The target is a DUF3870 domain-containing protein from Streptomyces: MARIHITSTEDAVAVIAAYSTRAIAQGDHPGHDLTTVGTHLTSDLVFNAIRDAYERHIAKGATPKDAIIRVGQALIAAYCTRANIPATR
The starting binder is a 90-residue helical minibinder: LSEDFKNLLKYVEKNYSGKVFEAIKKVVEKYENSDEKVRKAVVILTLFYLKFMEKGLKLSKDAIKIIAEVFGVSVKKLEEIYRDLKKELQ

Computed backbone of the complex, before any changes:
């Protein structure tokens, strides 16, 4: 069954963006509420970056689930570093 | 009205037509007394619905199932929210 995927790349991007948005907003940092983070992570630039990272993981043999988790974790870290907010622990 | 819904409505009012704003306001009002997890799911699904609509894309049922898991809400609840968004935005 590994050769038939039920999750499209666009769906994977949406899931990655949703997971990362929730994780970042849970920190309750001023100016990084659910709406602010969500609109940023669904911008065309970030959407395309998430898609490209996801596809690179798939090309290296990752499962869709593992790729989603890895890209989401990297996205959270990158966002928090750029915004100068602490990573969620 | 919760802070998350206030922020969503402010964003939608600024960035979308009055027709879209009124549609999202109706959805928000339906869920305003829901628990926090459901309210956050409404915000996220609304943002993603609007952004996918702009791209000419639709969220599949598989994506909805996973997003429900991420936000800790039932698949049935997230599908209900999606139907409400679709109904009000048509």
């Amino acid at each position: 069954m590994a050769r038939i995927h039920i999750t499209s790349t666009e769906d994977a991007v949406a899931v990655i963006a949703a997971y990362s948005t929730r994780a970042i907003a849970q920190g309750d940092h001023p100016g990084h509420d659910l709406t602010t983070v969500g609109t940023h992570l669904t911008s065309d630039l970030v959407f395309n970056a998430i898609r490209d990272a996801y596809e690179r993981h798939i090309a290296k043999g990752a499962t869709p689930k593992d790729a989603i988790i890895r890209v989401g974790q990297a996205l959270i870290a990158a966002y928090c570093t750029r915004a100068n907010i602490p990573a969620t622990r | 009205l919760s802070e998350d819904f206030k922020n969503l409505l402010k964003y939608v009012e600024k960035n979308y037509s009055g027709k879209v704003f009124e549609a999202i306001k109706k959805v928000v009002e339906k869920y305003e007394n829901s628990d926090e997890k459901v309210r956050k799911a409404v915000v996220i699904l609304t943002l993603f619905y609007l952004k996918f609509m702009e791209k000419g894309l639709k969220l599949s049922k598989d994506a909805i199932k996973i997003i429900a898991e991420v936000f800790g809400v039932s698949v049935k609840k997230l599908e209900e929210i999606y139907r409400d968004l679709k109904k009000e935005l048509q």

The binder covers a site made mostly of target helices. One stretch runs from E10 to R22, with small alanines in its middle. Another runs from L34 to F47 and is rich in threonine. The loop residues M1 to T7 and D33 line the edges. Binder helix 3 lies along both helical stretches, helix 1 sits near D33 to T39, and helix 4 follows the side from D11 to R22. Every structure and outcome here is a model's prediction, and none has been tested at the bench. Each round changes the baseline, the best design so far, and its substitutions are kept only if the result is predicted to be better.

The first round is L47Y/I67F. In the baseline, L47 on helix 3 touches the target's T35, G38 and T39, while I67 on helix 4 rests against A18. The predicted effect of L47Y/I67F on binding is strongly detrimental, so the baseline stays. The model finds no reliable placement for either new side chain, so contacts can't explain the drop. Both are bulkier aromatics, which may be hard to fit here.

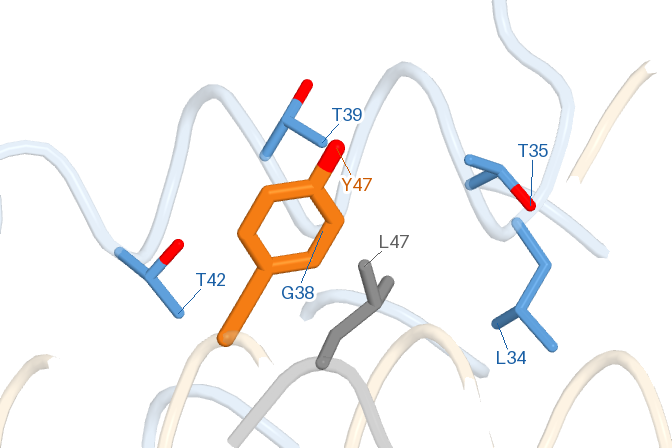
Close-up of L47Y near the target's L34, T35, G38, T39 and T42, with the old side chain in gray, the new one in orange and the target's residues in blue. Each close-up shows one of several predicted models, with close polar atoms joined by dashes; the text counts only contacts that most of the models share.

Next comes D4N/V43A/A63R. D4 on helix 1 only grazes the target's L34 and T35, V43 on helix 3 covers L34, and A63 on helix 4 sits on D11. Under D4N/V43A/A63R, predicted binding to the target is much worse. N4 gains hydrogen bonds to the backbone of L34 and T35, and R63 forms a salt bridge with D11. A43, though, has little left to offer L34. The smaller side chain may cost more than the new polar contacts return, but the round can't separate the three.

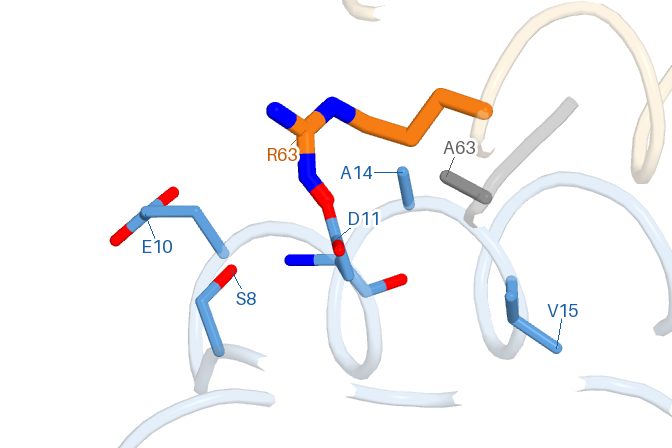
Close-up of A63R with the target's S8, E10, D11, A14 and V15.

The third round is L47M/S60K. L47 again covers T35, G38 and T39, and S60, in the loop before helix 4, hydrogen-bonds to the target's D11 through both its backbone and its side chain. The predicted effect of L47M/S60K on binding is detrimental by a wide margin. M47 reaches the same three residues. K60 still lies against D11 but has lost both hydrogen bonds, a plausible part of the cost even though its charge is opposite to D11's.

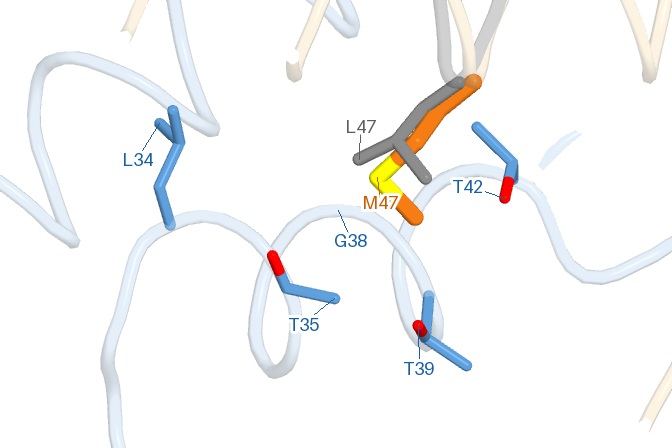
Close-up of L47M with the target's L34, T35, G38, T39 and T42.

L8N/F52L/F71V follows. L8 on helix 1 makes a backbone hydrogen bond to the target's T35, F52 on helix 3 fills space between E10, A14 and F47, and F71 on helix 4 covers R22. Under L8N/F52L/F71V, binding is predicted to be worse. N8 keeps the backbone bond, but L52 now has only a weak touch on F47, and V71 hardly reaches R22. Two aromatic rings have given way to smaller side chains, which probably leaves less surface buried.

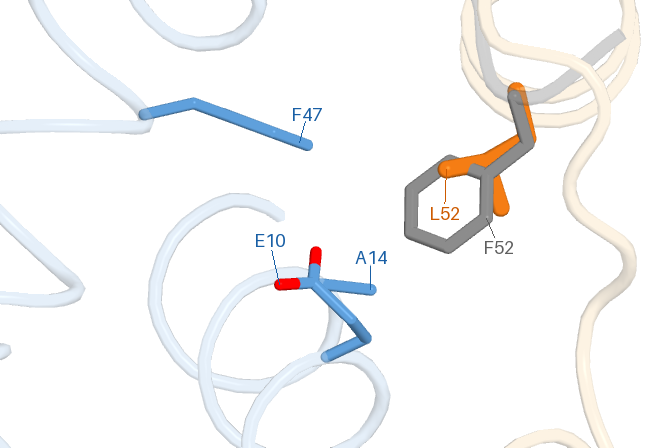
Close-up of F52L with the target's E10, A14 and F47.

The next set is K51L/L59V/I66Y. K51 on helix 3 lies on the target's T42, L59 in the loop is only marginally near A14, and I66 on helix 4 sits on V15. The predicted effect of K51L/L59V/I66Y on binding is detrimental. Yet L51 adds F47 to its contacts and Y66 adds I4, while V59 loses little. The contacts don't explain this result.

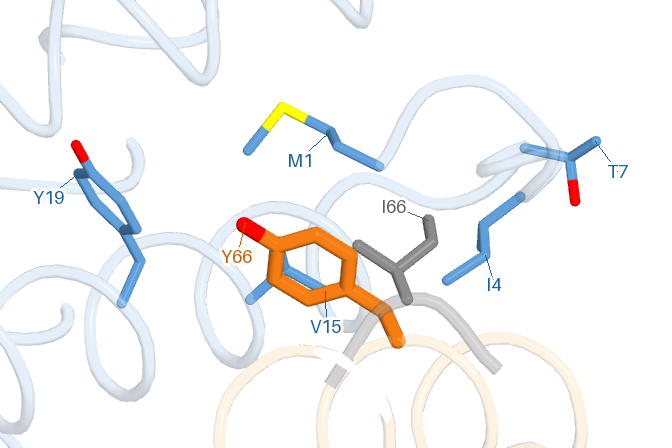
Close-up of I66Y with the target's M1, I4, T7, V15 and Y19.

Now N7K/L45F/V70A. N7 on helix 1 hydrogen-bonds to the target's D33, L45 has no steady contact, and V70 on helix 4 touches Y19 and R22 while its backbone bonds to R22. Under N7K/L45F/V70A, predicted binding is essentially unaffected, so the baseline is unchanged. K7 forms a salt bridge with D33, as opposite charges should, while the smaller A70 gives up its packing against R22. Gain and loss may simply cancel.

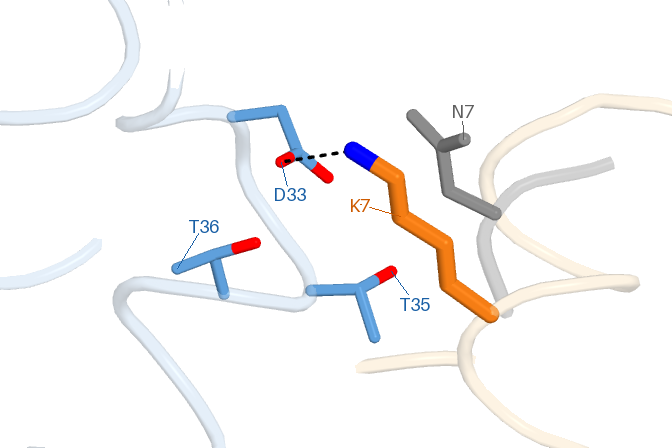
Close-up of N7K with the target's D33, T35 and T36.

Y11E/A63M/V70F is next. Y11 on helix 1 lies over the target's T35 and T39, with A63 on D11 and V70 on Y19 and R22. The predicted effect of Y11E/A63M/V70F on binding is severely detrimental. F70 actually reaches more of the target, namely M1, V15, A18 and Y19, and keeps its backbone bond to R22. M63 moves from D11 to A14 and V15. E11 still touches both threonines, but it puts a charge where an aromatic ring was, one possible reason for the loss.

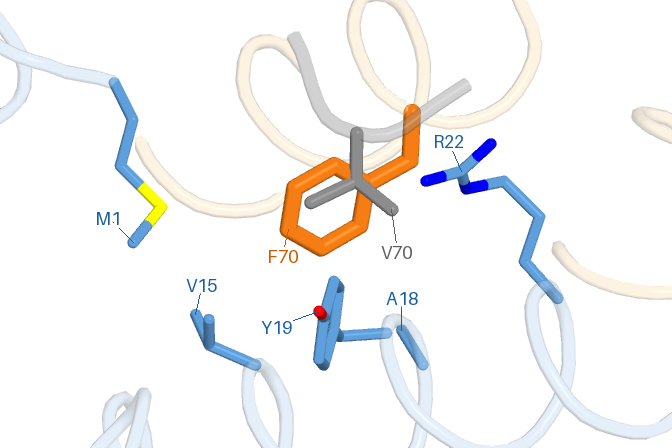
Close-up of V70F with the target's M1, V15, A18, Y19 and R22.

The next round pairs F52Y with I67T. F52 sits among the target's E10, A14 and F47, and I67 rests on A18. Under F52Y/I67T, predicted binding to the target is worse. Y52 gains a hydrogen bond to the backbone of E10 and stays on A14, but loses F47. T67, smaller and more polar than isoleucine, has no steady contact. The lost nonpolar packing likely outweighs the new bond.

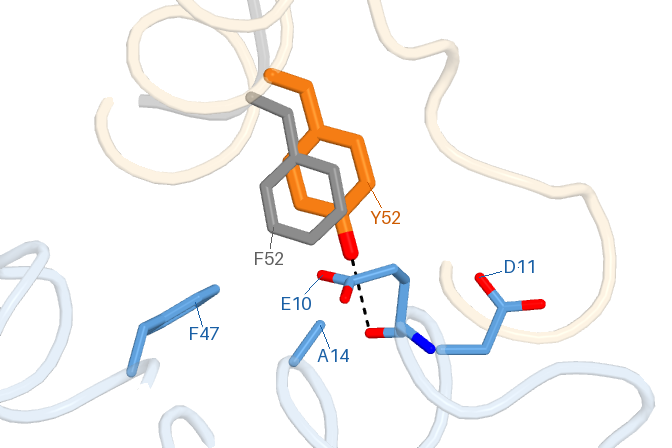
Close-up of F52Y with the target's E10, D11, A14 and F47.

D4I/F52I/D62L follows. D4 is at the fringe near the target's L34 and T35, F52 fills its usual place, and D62 at the start of helix 4 has no steady contact. The predicted effect of D4I/F52I/D62L on binding is detrimental, and the drop is large. I4 makes a backbone hydrogen bond to T35 and L62 now lies on D11, but I52 has no steady contact at all. Isoleucine is smaller than phenylalanine, and that lost packing is the likeliest problem.

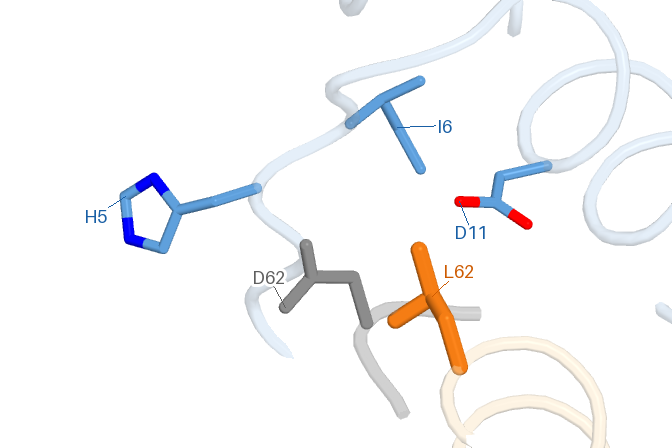
Close-up of D62L with the target's H5, I6 and D11.

Then K40H/I44D/S60N. K40 and I44, both on helix 3, sit on the target's L34 and T21, and S60 holds D11 with its two hydrogen bonds. Under K40H/I44D/S60N, binding is predicted to be far worse. H40 stays on L34. N60 keeps a side-chain bond to D11 but loses the backbone one, and D44 makes only slight contact with T21. A charge in place of a nonpolar side chain, with no partner for it, may be a large part of the cost.

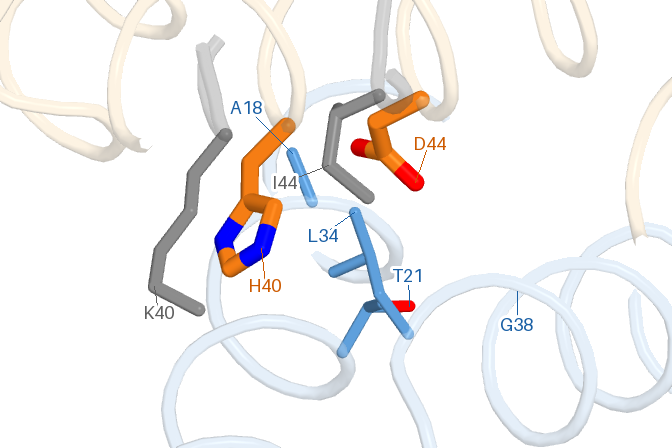
Close-up of I44D and K40H with the target's A18, T21, L34 and G38.

N7D/Y11V/V43N changes both helix 1 and helix 3. N7 bonds to the target's D33, Y11 covers T35 and T39, and V43 sits on L34. The predicted effect of N7D/Y11V/V43N on binding is detrimental. D7 places a negative charge near negatively charged D33, and the two should repel. V11 keeps only T39, and N43 exchanges L34 for a hydrogen bond to T35.

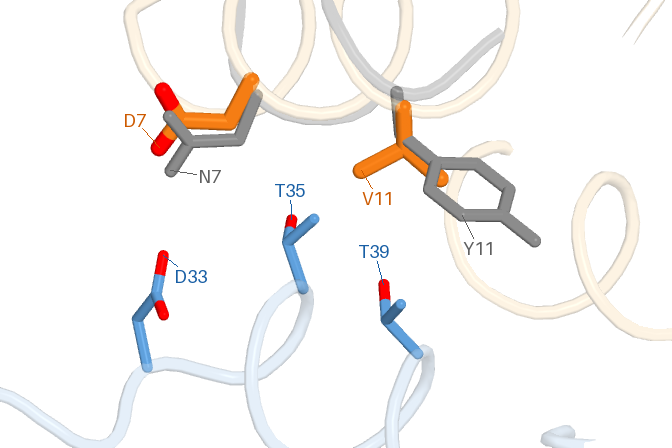
Close-up of N7D and Y11V with the target's D33, T35 and T39, the old binder laid onto the new pose.

The next pair is Y11P/F52L, again at the tyrosine over T35 and T39 and the phenylalanine among E10, A14 and F47. Under Y11P/F52L, binding to the target is predicted to be worse. P11 and L52 are both left with only marginal contacts. Proline also fits poorly inside a helix, so it may disturb helix 1 as well as remove the ring.

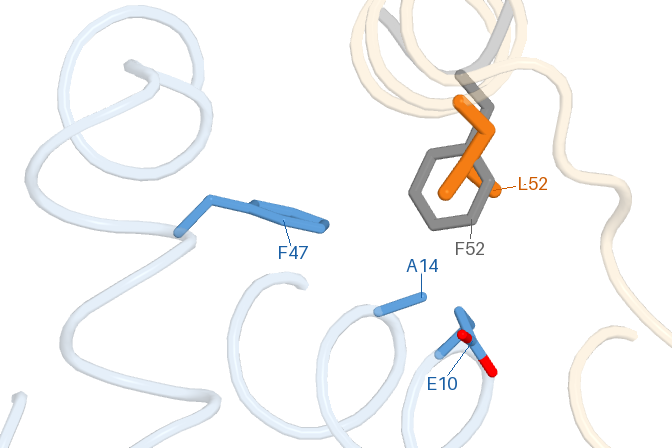
Close-up of F52L with the target's E10, A14 and F47.

V43L/I67F/F71D comes next, starting from V43 on the target's L34, I67 on A18 and F71 on R22. The predicted effect of V43L/I67F/F71D on binding is detrimental. Locally the contacts look good: L43 adds T35, F67 adds A14, and D71 forms a salt bridge with R22. Elsewhere, K55 loses its salt bridge with D44, and V70 its backbone bond to R22. Those losses may outweigh the local gains.

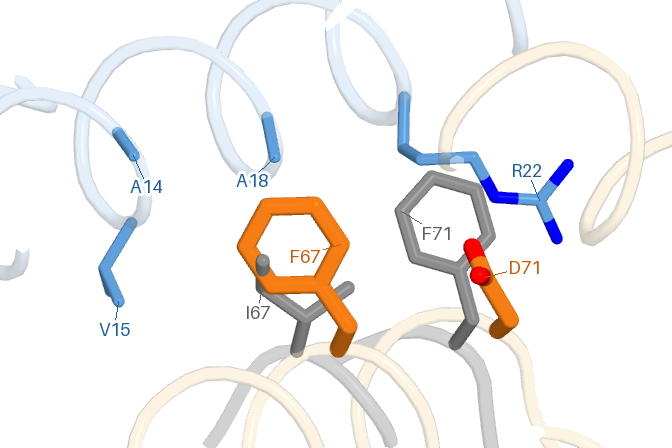
Close-up of I67F and F71D with the target's A14, V15, A18 and R22.

The following round is L47H/F71L, at the leucine over T35, G38 and T39 and the phenylalanine on R22. Under L47H/F71L, predicted binding is much worse. Both new side chains touch the same target residues as before, so the contact list says little. Histidine is more polar than leucine, which may suit this packed spot poorly.

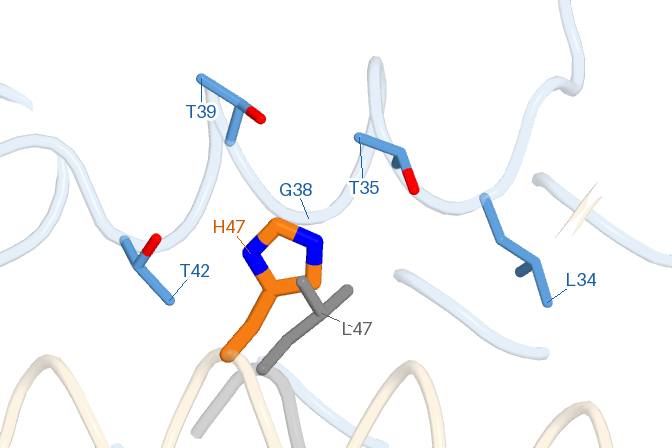
Close-up of L47H with the target's L34, T35, G38, T39 and T42.

N7F/L47V/S60A alters three familiar positions: N7 at the target's D33, L47 at T35, G38 and T39, and S60 at D11. The predicted effect of N7F/L47V/S60A on binding is favorable, and this design becomes the new baseline. F7 spreads over D28, P30 and D33. V47, though smaller, still touches all three of its residues, and A60 keeps the backbone bond to D11 while giving up the side-chain one. The larger nonpolar surface at position 7 may help, but the three changes can't be told apart.

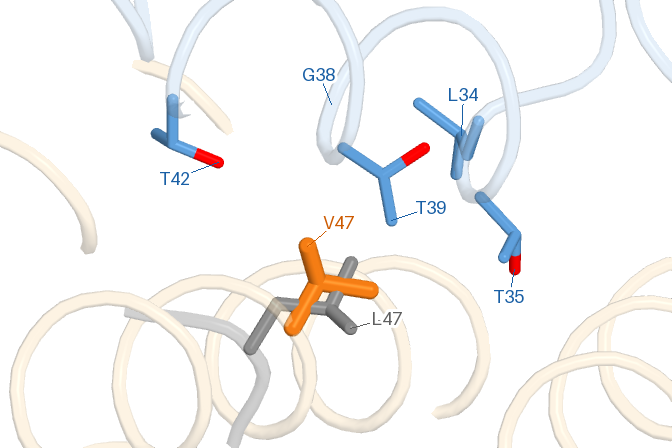
Close-up of L47V with the target's L34, T35, G38, T39 and T42.

On this new baseline, the next round is F48N/V70E. F48 on helix 3 is buried against the target's A14, A17, A18 and T42, and V70 touches Y19 and R22. Under F48N/V70E, binding is predicted to be far worse, and the baseline holds. The model can't place either residue reliably. A polar and a charged side chain have replaced two nonpolar ones, which plausibly weakens the packing.

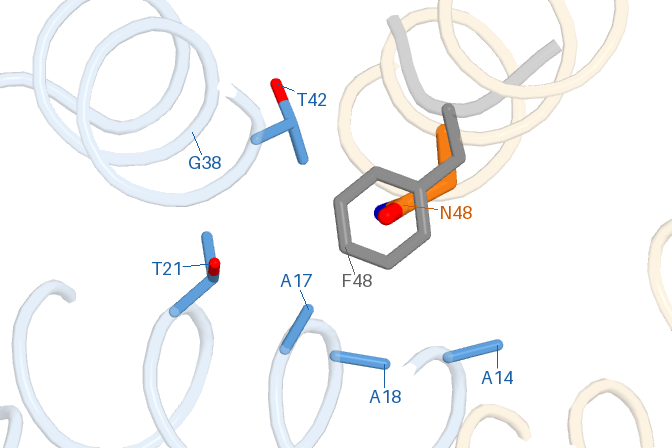
Close-up of F48N with the target's A14, A17, A18, T21, G38 and T42.

F7K/V70F revisits two positions: F7, now on the target's D28, P30 and D33, and V70, on Y19 and R22. The predicted effect of F7K/V70F on binding is favorable, and the baseline moves again. K7 forms a salt bridge with D33. F70 reaches M1, V15, A18 and Y19 and keeps its backbone bond to R22. A matched charge and a larger nonpolar surface both make sense here, though the round doesn't say which matters more.

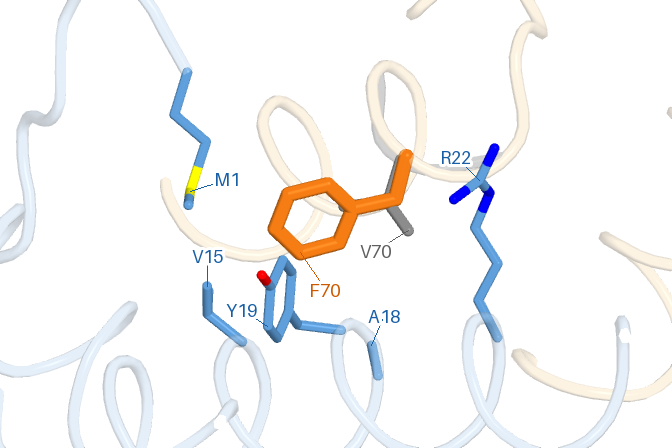
Close-up of V70F with the target's M1, V15, A18, Y19 and R22.

K55H/F70E tests the new phenylalanine along with K55 on helix 3, which pairs with the target's D44, bonds to the backbone of T42 and lies on F47. Under K55H/F70E, predicted binding to the target is worse, and the baseline stays. H55 keeps most of these contacts, with a hydrogen bond to D44 instead of a salt bridge. E70 gains a salt bridge with R22 but, of its packing, keeps only Y19. That charge pair probably doesn't repay the lost aromatic surface.

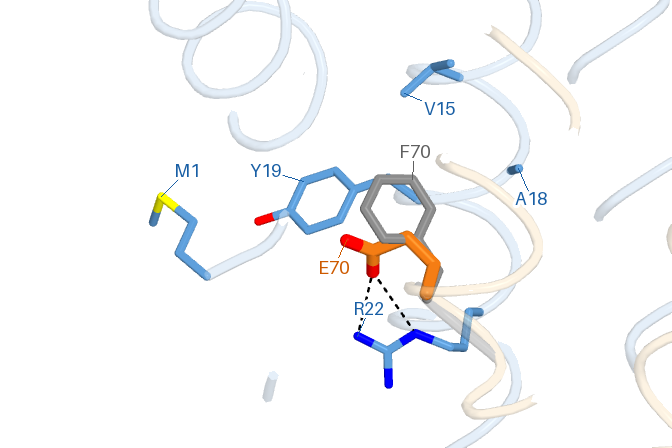
Close-up of F70E with the target's M1, V15, A18, Y19 and R22.

The best design overall is therefore the one from F7K/V70F, predicted to bind far better than the start, from which it differs by N7K, L47V, S60A and V70F: LSEDFKKLLKYVEKNYSGKVFEAIKKVVEKYENSDEKVRKAVVILTVFYLKFMEKGLKLAKDAIKIIAEFFGVSVKKLEEIYRDLKKELQ

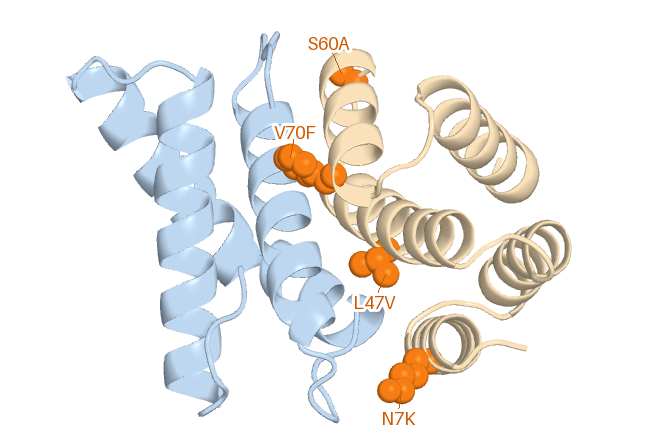
The whole final complex, with the target in pale blue, the binder in pale orange and the side chains that differ from the start as orange spheres.

What does this target want from a binder? The predictions favor a nonpolar core on helices 3 and 4. F48 and F52 fill the space around A14, A18 and F47, and every replacement tried at either position came in a losing round. Position 70 favors a large aromatic over M1, V15, A18 and Y19. Glutamate there lost both times, and phenylalanine lost once too, alongside Y11E and A63M. Position 47 seems to want a compact nonpolar side chain: valine arrived in a winning set, while tyrosine, methionine and histidine all came in heavy losses. I67 and F71 are also best left alone on present evidence.

At the edges, charge should match. Lysine at position 7 suits D33 and aspartate does not, while K55 pairs with D44. Y11 is worth keeping over T35 and T39. At position 60, a small residue that keeps its backbone bond to D11 looks best, since lysine and asparagine both lost that bond in losing rounds. What to avoid is polar or charged groups in the packed core, and new salt bridges bought with lost packing. Nearly all these lessons come from substitutions made together, so they are leads to test one at a time.